Client: The target is a PD-(D/E)XK nuclease domain-containing protein from Erysipelotrichales.

Target sequence: QRVKRNTFINELINGNTIDAIDYLSDVLENSISYYDNYESFYHGFMIGFLKADGYEVKSNRESGKGRFDIALIPDKLTGAVIILECKHSQSIQQLVRDSNMAANQIEDKKYIRDFEECGYQKILGYGISFFKKQCYITKV

Starting minibinder sequence: NISDEAIRAYFRRRVVRLAKKFQEKLEARRGDTSPKMQEARVLFERLRTLMQQPDPDLDKAFDLVIQITVALN

This is the structural model for those sequences.
């Protein structure tokens, strides 16, 4: 898990979204936890998966909207802030569209500006969509 | 700009890779007669049959993937 988490974060930082999709999907598929509420499962899973030395993890969930966001905030201002906007899809066919919509929602939020005002030099945004333990990721 | 065909092809390939992993796990445990293993074998054969169709329902395919994963654990 630690190696796969570090690889996932590195793939995001390097902009290798297809590799990041494959890694996250593989980790999701190996999870034996079954889900009685979609939003709780993915939100809890992502928080647990993304805990990493050198990052503070903050998240918000919009109850009833099938969306949540996560910020990975590095210990140093020279590190990259990673912002994930996440949503649940209703079919495999919707994953790409929904990840694109989530990425666009990051641009509509002031998260990027707020982190820039705090002094962070590199802020990366990704829209992530989930369906049946599969995902798709779109870089902002 | 990703076409519906490209999206379906990508996820179809993911189902095929997962089915191969399930096949390997089922073969490794072929002596296991527990109810969960018997369920996993039935579900796997349903997945194989589904994926032989020319335009398989990928939502159903990933439902079966989840059910097989639960049964194997």

Consultant: Every structure here, and every gain, loss or lack of change, is a computational estimate rather than a measurement.

Client: With the starting design as the reference, what happens when binder Arg14 goes to Val?

Consultant: Predicted affinity is far lower. From the binder's first helix, Arg14 forms salt bridges with the target's Asp22, Asp26 and Glu29 and a hydrogen bond with its Gln134. With Val, no reliable binding arrangement emerges. A short, uncharged side chain presumably leaves that acidic patch without its main partner.

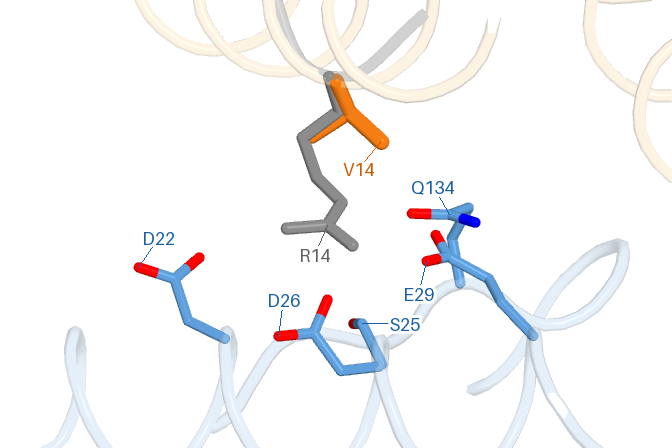
Binder Arg14 to Val, overlaid on the reference pose near target Asp22, Asp26, Glu29 and Gln134, with the old side chain gray, the new one orange and target residues blue. Dashes in these pictures mark polar contacts in a single prediction; the text follows the consensus of the predictions, so the two can differ.

Client: And Arg14 to Leu?

Consultant: Computed binding drops sharply, and the binder cannot be placed with any certainty. Leu reaches a little farther than Val, but its hydrocarbon tip can reproduce neither the salt bridges nor the hydrogen bond to target Gln134.

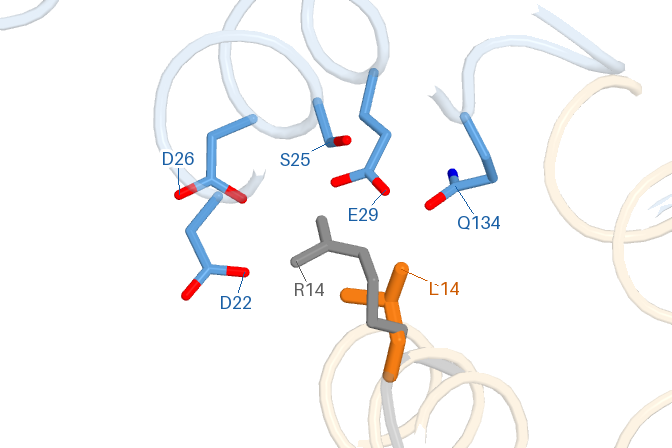
Binder Arg14 to Leu, overlaid on the reference pose beside target Asp22, Asp26, Glu29 and Gln134.

Client: What about Phe62 to His, in the binder's third helix?

Consultant: That is predicted to weaken binding greatly. Phe62 rests against the target's Ile92 and Gln134, whereas the His candidate has no dependable docked structure. His is also a flat ring, but smaller and more polar, so it probably makes a poor cover for the hydrophobic Ile92.

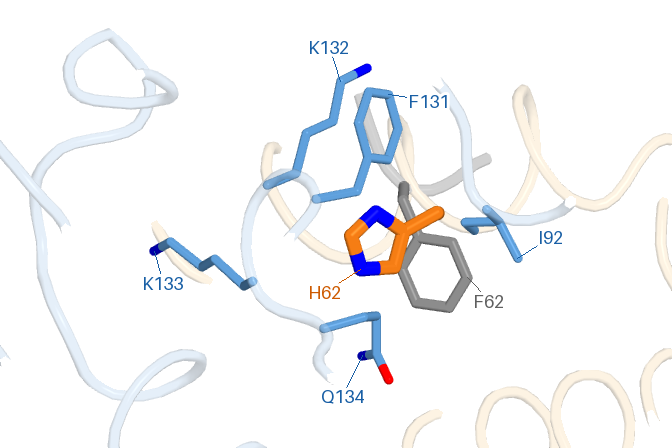
Binder Phe62 to His, with target Ile92, Phe131, Lys132 and Gln134.

Client: How does Ile66 to Leu fare?

Consultant: It is inferior by the score. Binder Ile66 lies against target Tyr34 and Lys132. Leu keeps these neighbors and adds Lys133, while binder Leu58 loses touch with target Ile92. Ile and Leu are the same size but branch differently, so shape may matter here, though the contacts give no clear cause.

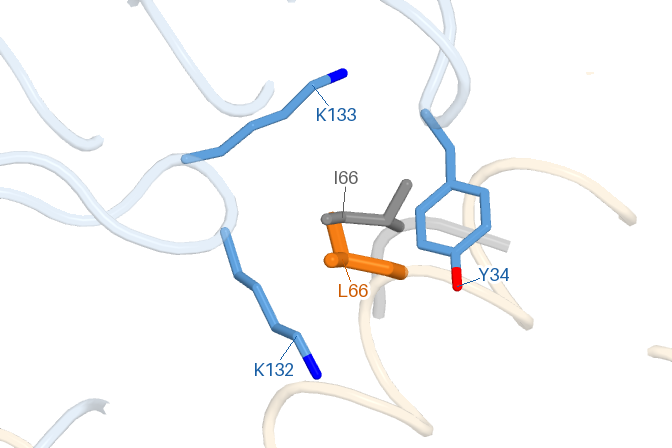
Binder Ile66 to Leu, with target Tyr34, Lys132 and Lys133.

Client: What does Arg14 to Phe do?

Consultant: The mutation is computed to be highly unfavorable, and it yields no trustworthy model of the complex. Phe supplies bulk and a flat face, but lacks the charge and hydrogen-bond donors that Arg offers the target's acidic residues. Filling the space seems insufficient.

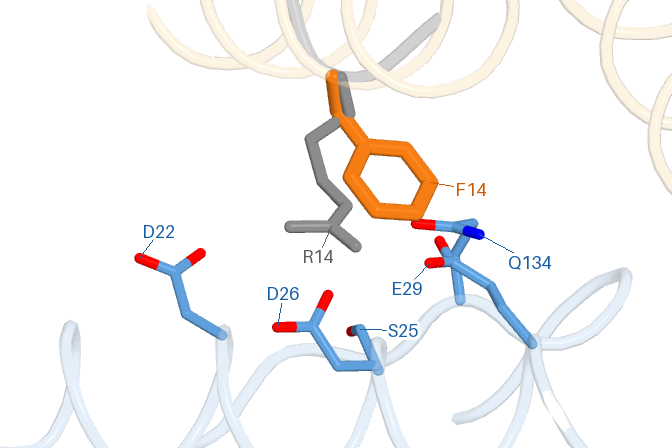
Binder Arg14 to Phe, overlaid on the reference pose near target Asp22, Asp26, Glu29 and Gln134.

Client: Next is Arg8 to Asn, in the first helix.

Consultant: Predicted affinity is higher, and this candidate becomes the reference. Binder Arg8 only grazes target Gln93, and Asn does the same. The mutation removes a long, positively charged side chain from the rim of the interface, but the contacts do not show why that helps.

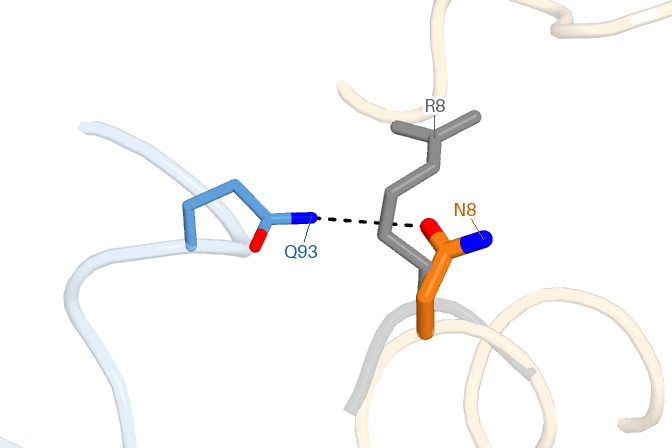
Binder Arg8 to Asn, beside target Gln93.

Client: With Asn8 carried forward, what comes of Asp59 to Glu?

Consultant: Computed binding goes down steeply. Asp59, in the binder's third helix, nestles against target Ser91 and Phe131 and hydrogen-bonds to the backbone of Ile92. With Glu, the binder's placement becomes uncertain. The charge is unchanged, so the likely trouble is the extra methylene, which could push the carboxylate past its backbone partner.

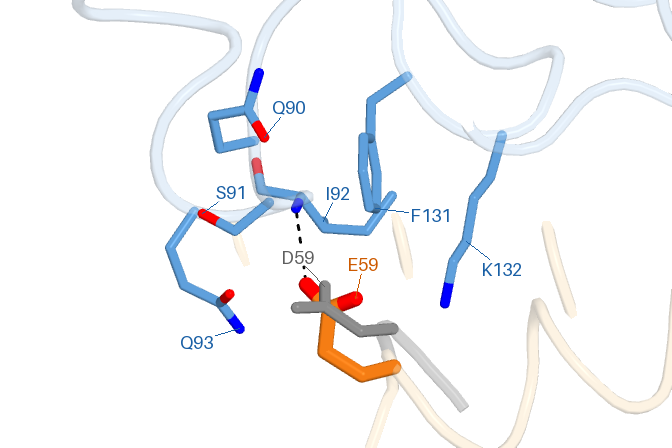
Binder Asp59 to Glu, with target Ser91, Ile92, Gln93 and Phe131.

Client: And Asp59 to Phe?

Consultant: This candidate is far inferior by the score, with no credible bound arrangement. An aromatic ring cannot take over Asp's hydrogen bond to the backbone of target Ile92, and it may also be too large for the space by Ser91 and Phe131.

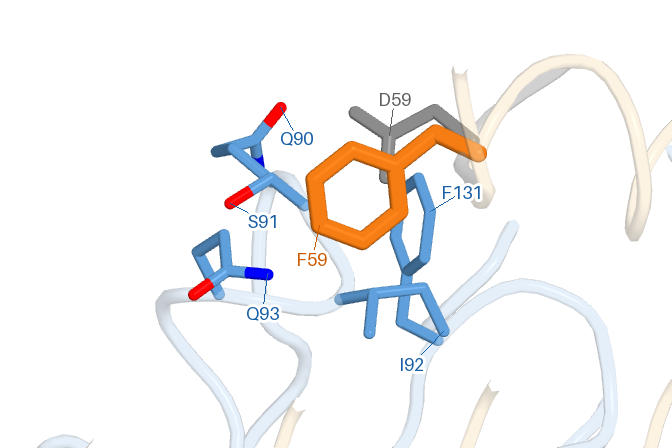
Binder Asp59 to Phe, overlaid on the reference pose near target Ser91, Ile92 and Phe131.

Client: What about Asp59 to Leu?

Consultant: It is predicted to weaken binding severely, again without a reliable complex. Leu branches at the same point as Asp, but has methyl groups in place of oxygens. Together with Glu and Phe, this suggests that the site needs both a short reach and a polar tip.

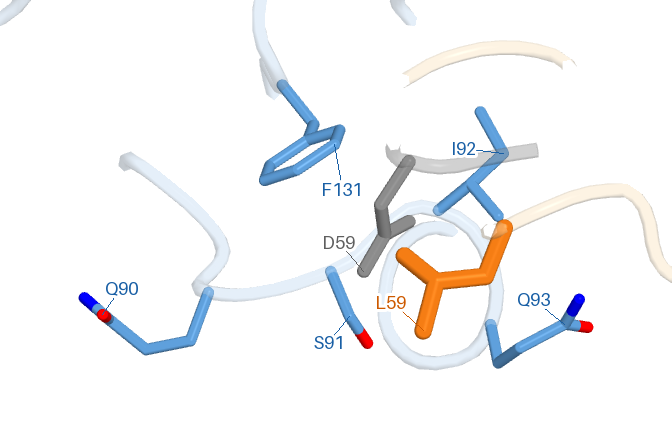
Binder Asp59 to Leu, with target Ser91, Ile92 and Phe131.

Client: Back in the first helix, how does Ile7 to Tyr turn out?

Consultant: Predicted affinity is much lower. Binder Ile7 makes a simple hydrophobic contact with target Val96. Tyr retains it, touches Ile92 and Gln93, and hydrogen-bonds to the Ile92 backbone, while binder Phe11 gains contact with target Tyr136.

However, binder Leu58 parts from target Ile92, and binder Asp59 from target Phe131. The large ring may disturb how the third helix sits. New contacts at the mutated position need not improve the whole interface.

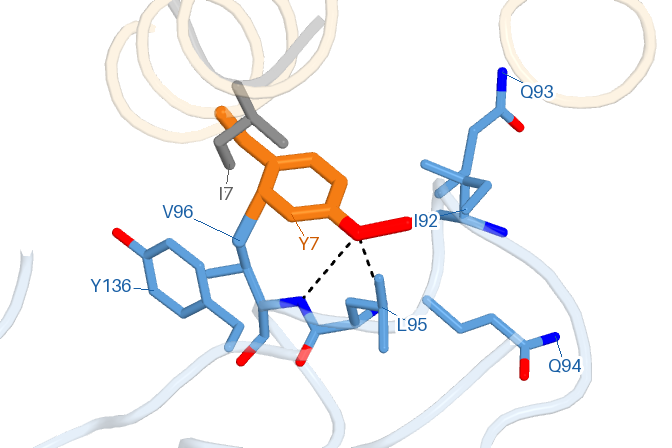
Binder Ile7 to Tyr, with target Ile92, Gln93, Val96 and Tyr136.

Client: What happens with Phe62 to His now that the reference has Asn8?

Consultant: It is computed to be strongly unfavorable here too. In this reference, Phe62 touches target Lys132 as well as Ile92 and Gln134, while His again leaves the docking unresolved. The same result in both backgrounds supports a need for the larger, nonpolar ring.

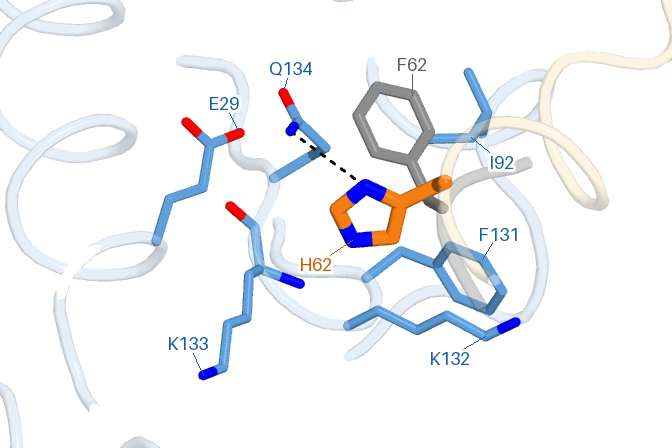
Binder Phe62 to His, with target Ile92, Lys132, Lys133 and Gln134.

Client: And Arg14 to Lys?

Consultant: Computed binding goes down by a wide margin. Lys keeps the salt bridge to target Glu29, touches and hydrogen-bonds to Gln134, and adds a hydrogen bond to Ser25. But the bridges to Asp22 and Asp26 disappear, and binder Tyr10 no longer rests on target Ile21.

Positive charge alone appears inadequate. Arg's broad guanidinium group can engage several partners at once, which probably explains why Lys, Val, Leu and Phe all fall short.

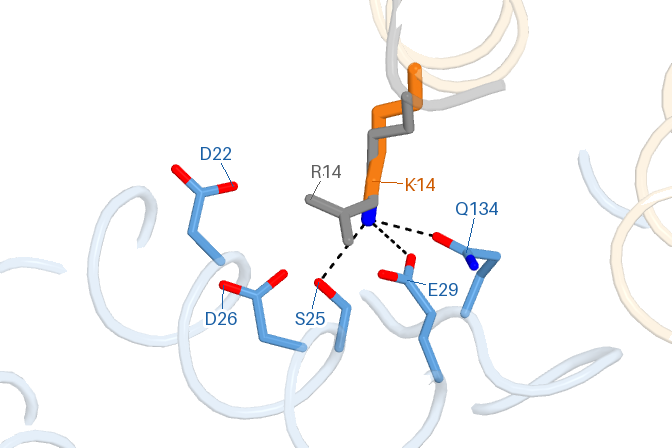
Binder Arg14 to Lys, with target Asp22, Ser25, Asp26, Glu29 and Gln134.

Client: What is the effect of Val65 to Ala, in the third helix?

Consultant: It is predicted to strengthen binding, so Ala65 joins Asn8 in the reference. Neither Val nor Ala has a consistent contact with the target, so the interface offers no direct explanation. Ala generally suits a helix better than the beta-branched Val, and it might steady the one carrying binder Asp59, Phe62 and Ile66.

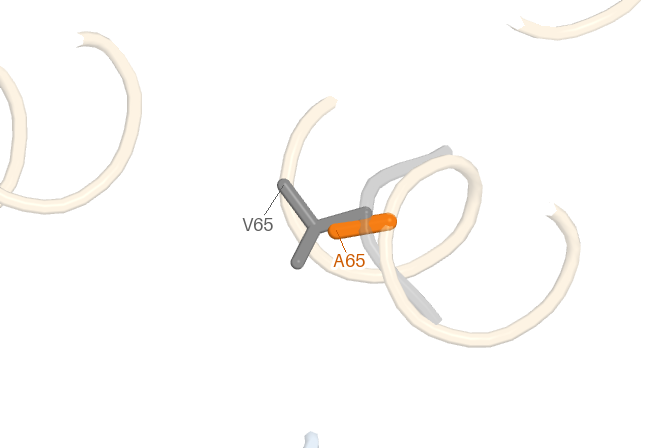
Binder Val65 to Ala, with no target residue near enough to be drawn.

Client: From that reference, how does Asp59 to Asn do?

Consultant: Predicted affinity is about the same, and the reference keeps Asp. Asn preserves the contacts with target Ser91 and Phe131 and the hydrogen bond to the Ile92 backbone. It adds a hydrogen bond to target Gln93, while binder Leu58 loses its contact with Ile92.

Negative charge therefore seems dispensable here. Asp and Asn share a short side chain ending in a hydrogen-bond acceptor, a combination that Glu, Phe and Leu lack.

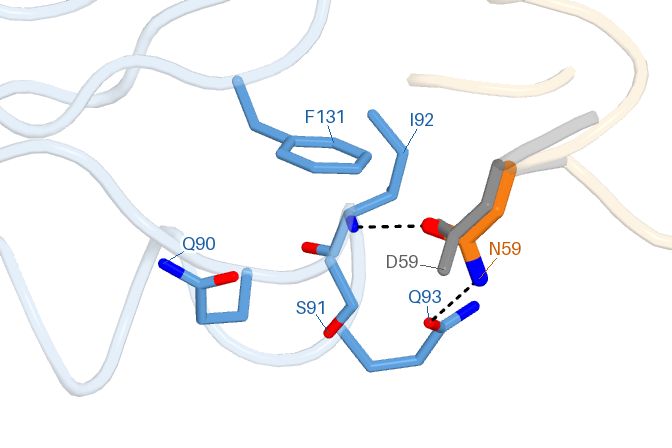
Binder Asp59 to Asn, with target Ser91, Ile92, Gln93 and Phe131.

Client: And the same exchange farther along that helix, Asp63 to Asn?

Consultant: Computed binding goes down. Binder Asp63 lies against target Lys132 and forms a salt bridge with it. Asn stays in contact, but offers a neutral hydrogen bond instead. Charge probably matters at this position because the partner is a positive side chain, whereas Asp59 bonds to an uncharged backbone group.

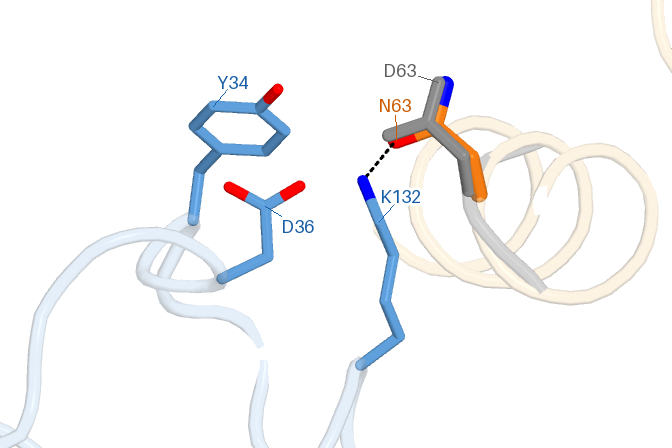
Binder Asp63 to Asn, with target Tyr34, Asp36 and Lys132.

Client: What about Phe11 to Tyr, in the first helix?

Consultant: The candidate is roughly level by the score, so Phe stays. Both rings sit against target Ile92, Leu95 and Gln134, and the Tyr hydroxyl adds a hydrogen bond to the backbone of target Cys135. That bond may only repay the cost of taking the hydroxyl out of water.

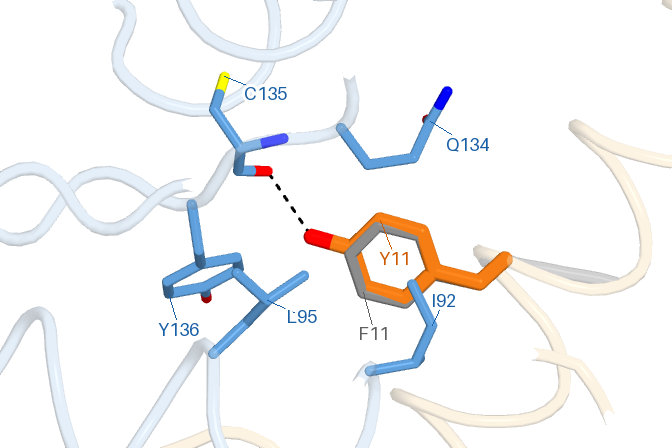
Binder Phe11 to Tyr, with target Ile92, Leu95, Gln134 and Cys135.

Client: And Phe11 to Leu?

Consultant: Predicted affinity is far lower. Leu holds on to target Ile92 but loses Leu95 and Gln134, and the binder shifts. Binder Ala6 now meets target Val96, and binder Tyr10 touches Leu95 and trades its hydrogen bond with Asp22 for one with Gln134. In the third helix, Leu58 and Asp59 lose contact with target Ile92 and Ser91, respectively.

Since Tyr is tolerated, the likely requirement is an aromatic ring wide enough to span this patch and hold the binder in position.

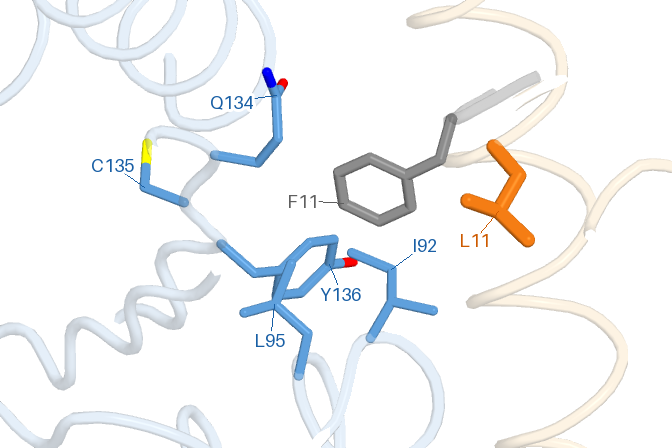
Binder Phe11 to Leu, with target Ile92, Leu95 and Gln134.

Client: Which design comes out best overall?

Consultant: The reference carrying Arg8 to Asn and Val65 to Ala. It is far superior to the starting design by the score, and its interface is predicted with confidence. Neither mutation adds a clear contact of its own, and the central interactions remain in place.

Final sequence: NISDEAINAYFRRRVVRLAKKFQEKLEARRGDTSPKMQEARVLFERLRTLMQQPDPDLDKAFDLAIQITVALN

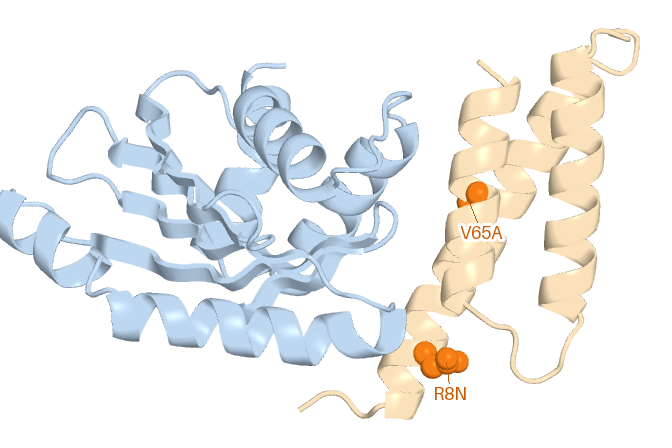
The final complex, with the target pale blue, the binder pale orange and the side chains that differ from the start as orange spheres.

Client: So what does this target want from a binder?

Consultant: In the first helix, the predictions favor Arg14 facing the target's Asp22, Asp26 and Glu29, and an aromatic Phe or Tyr at position 11 over its Ile92, Leu95 and Gln134. They prefer the compact Ile to Tyr at position 7, next to target Val96. Binder Tyr10, Arg17 and Leu18 also line the modelled interface, but their preferences are untested.

In the third helix, they favor a short, polar Asp or Asn at 59 for the target's Ile92 backbone, Phe62 against the Ile92 side chain, a negative Asp63 opposite Lys132, and Ile over Leu at 66, beside Tyr34. Outside the main contacts, they favor Asn8 and Ala65, for uncertain reasons.

They argue against replacing Arg14, even with Lys, against a longer or nonpolar side chain at 59, against neutralizing Asp63, and against Leu at 11 or His at 62.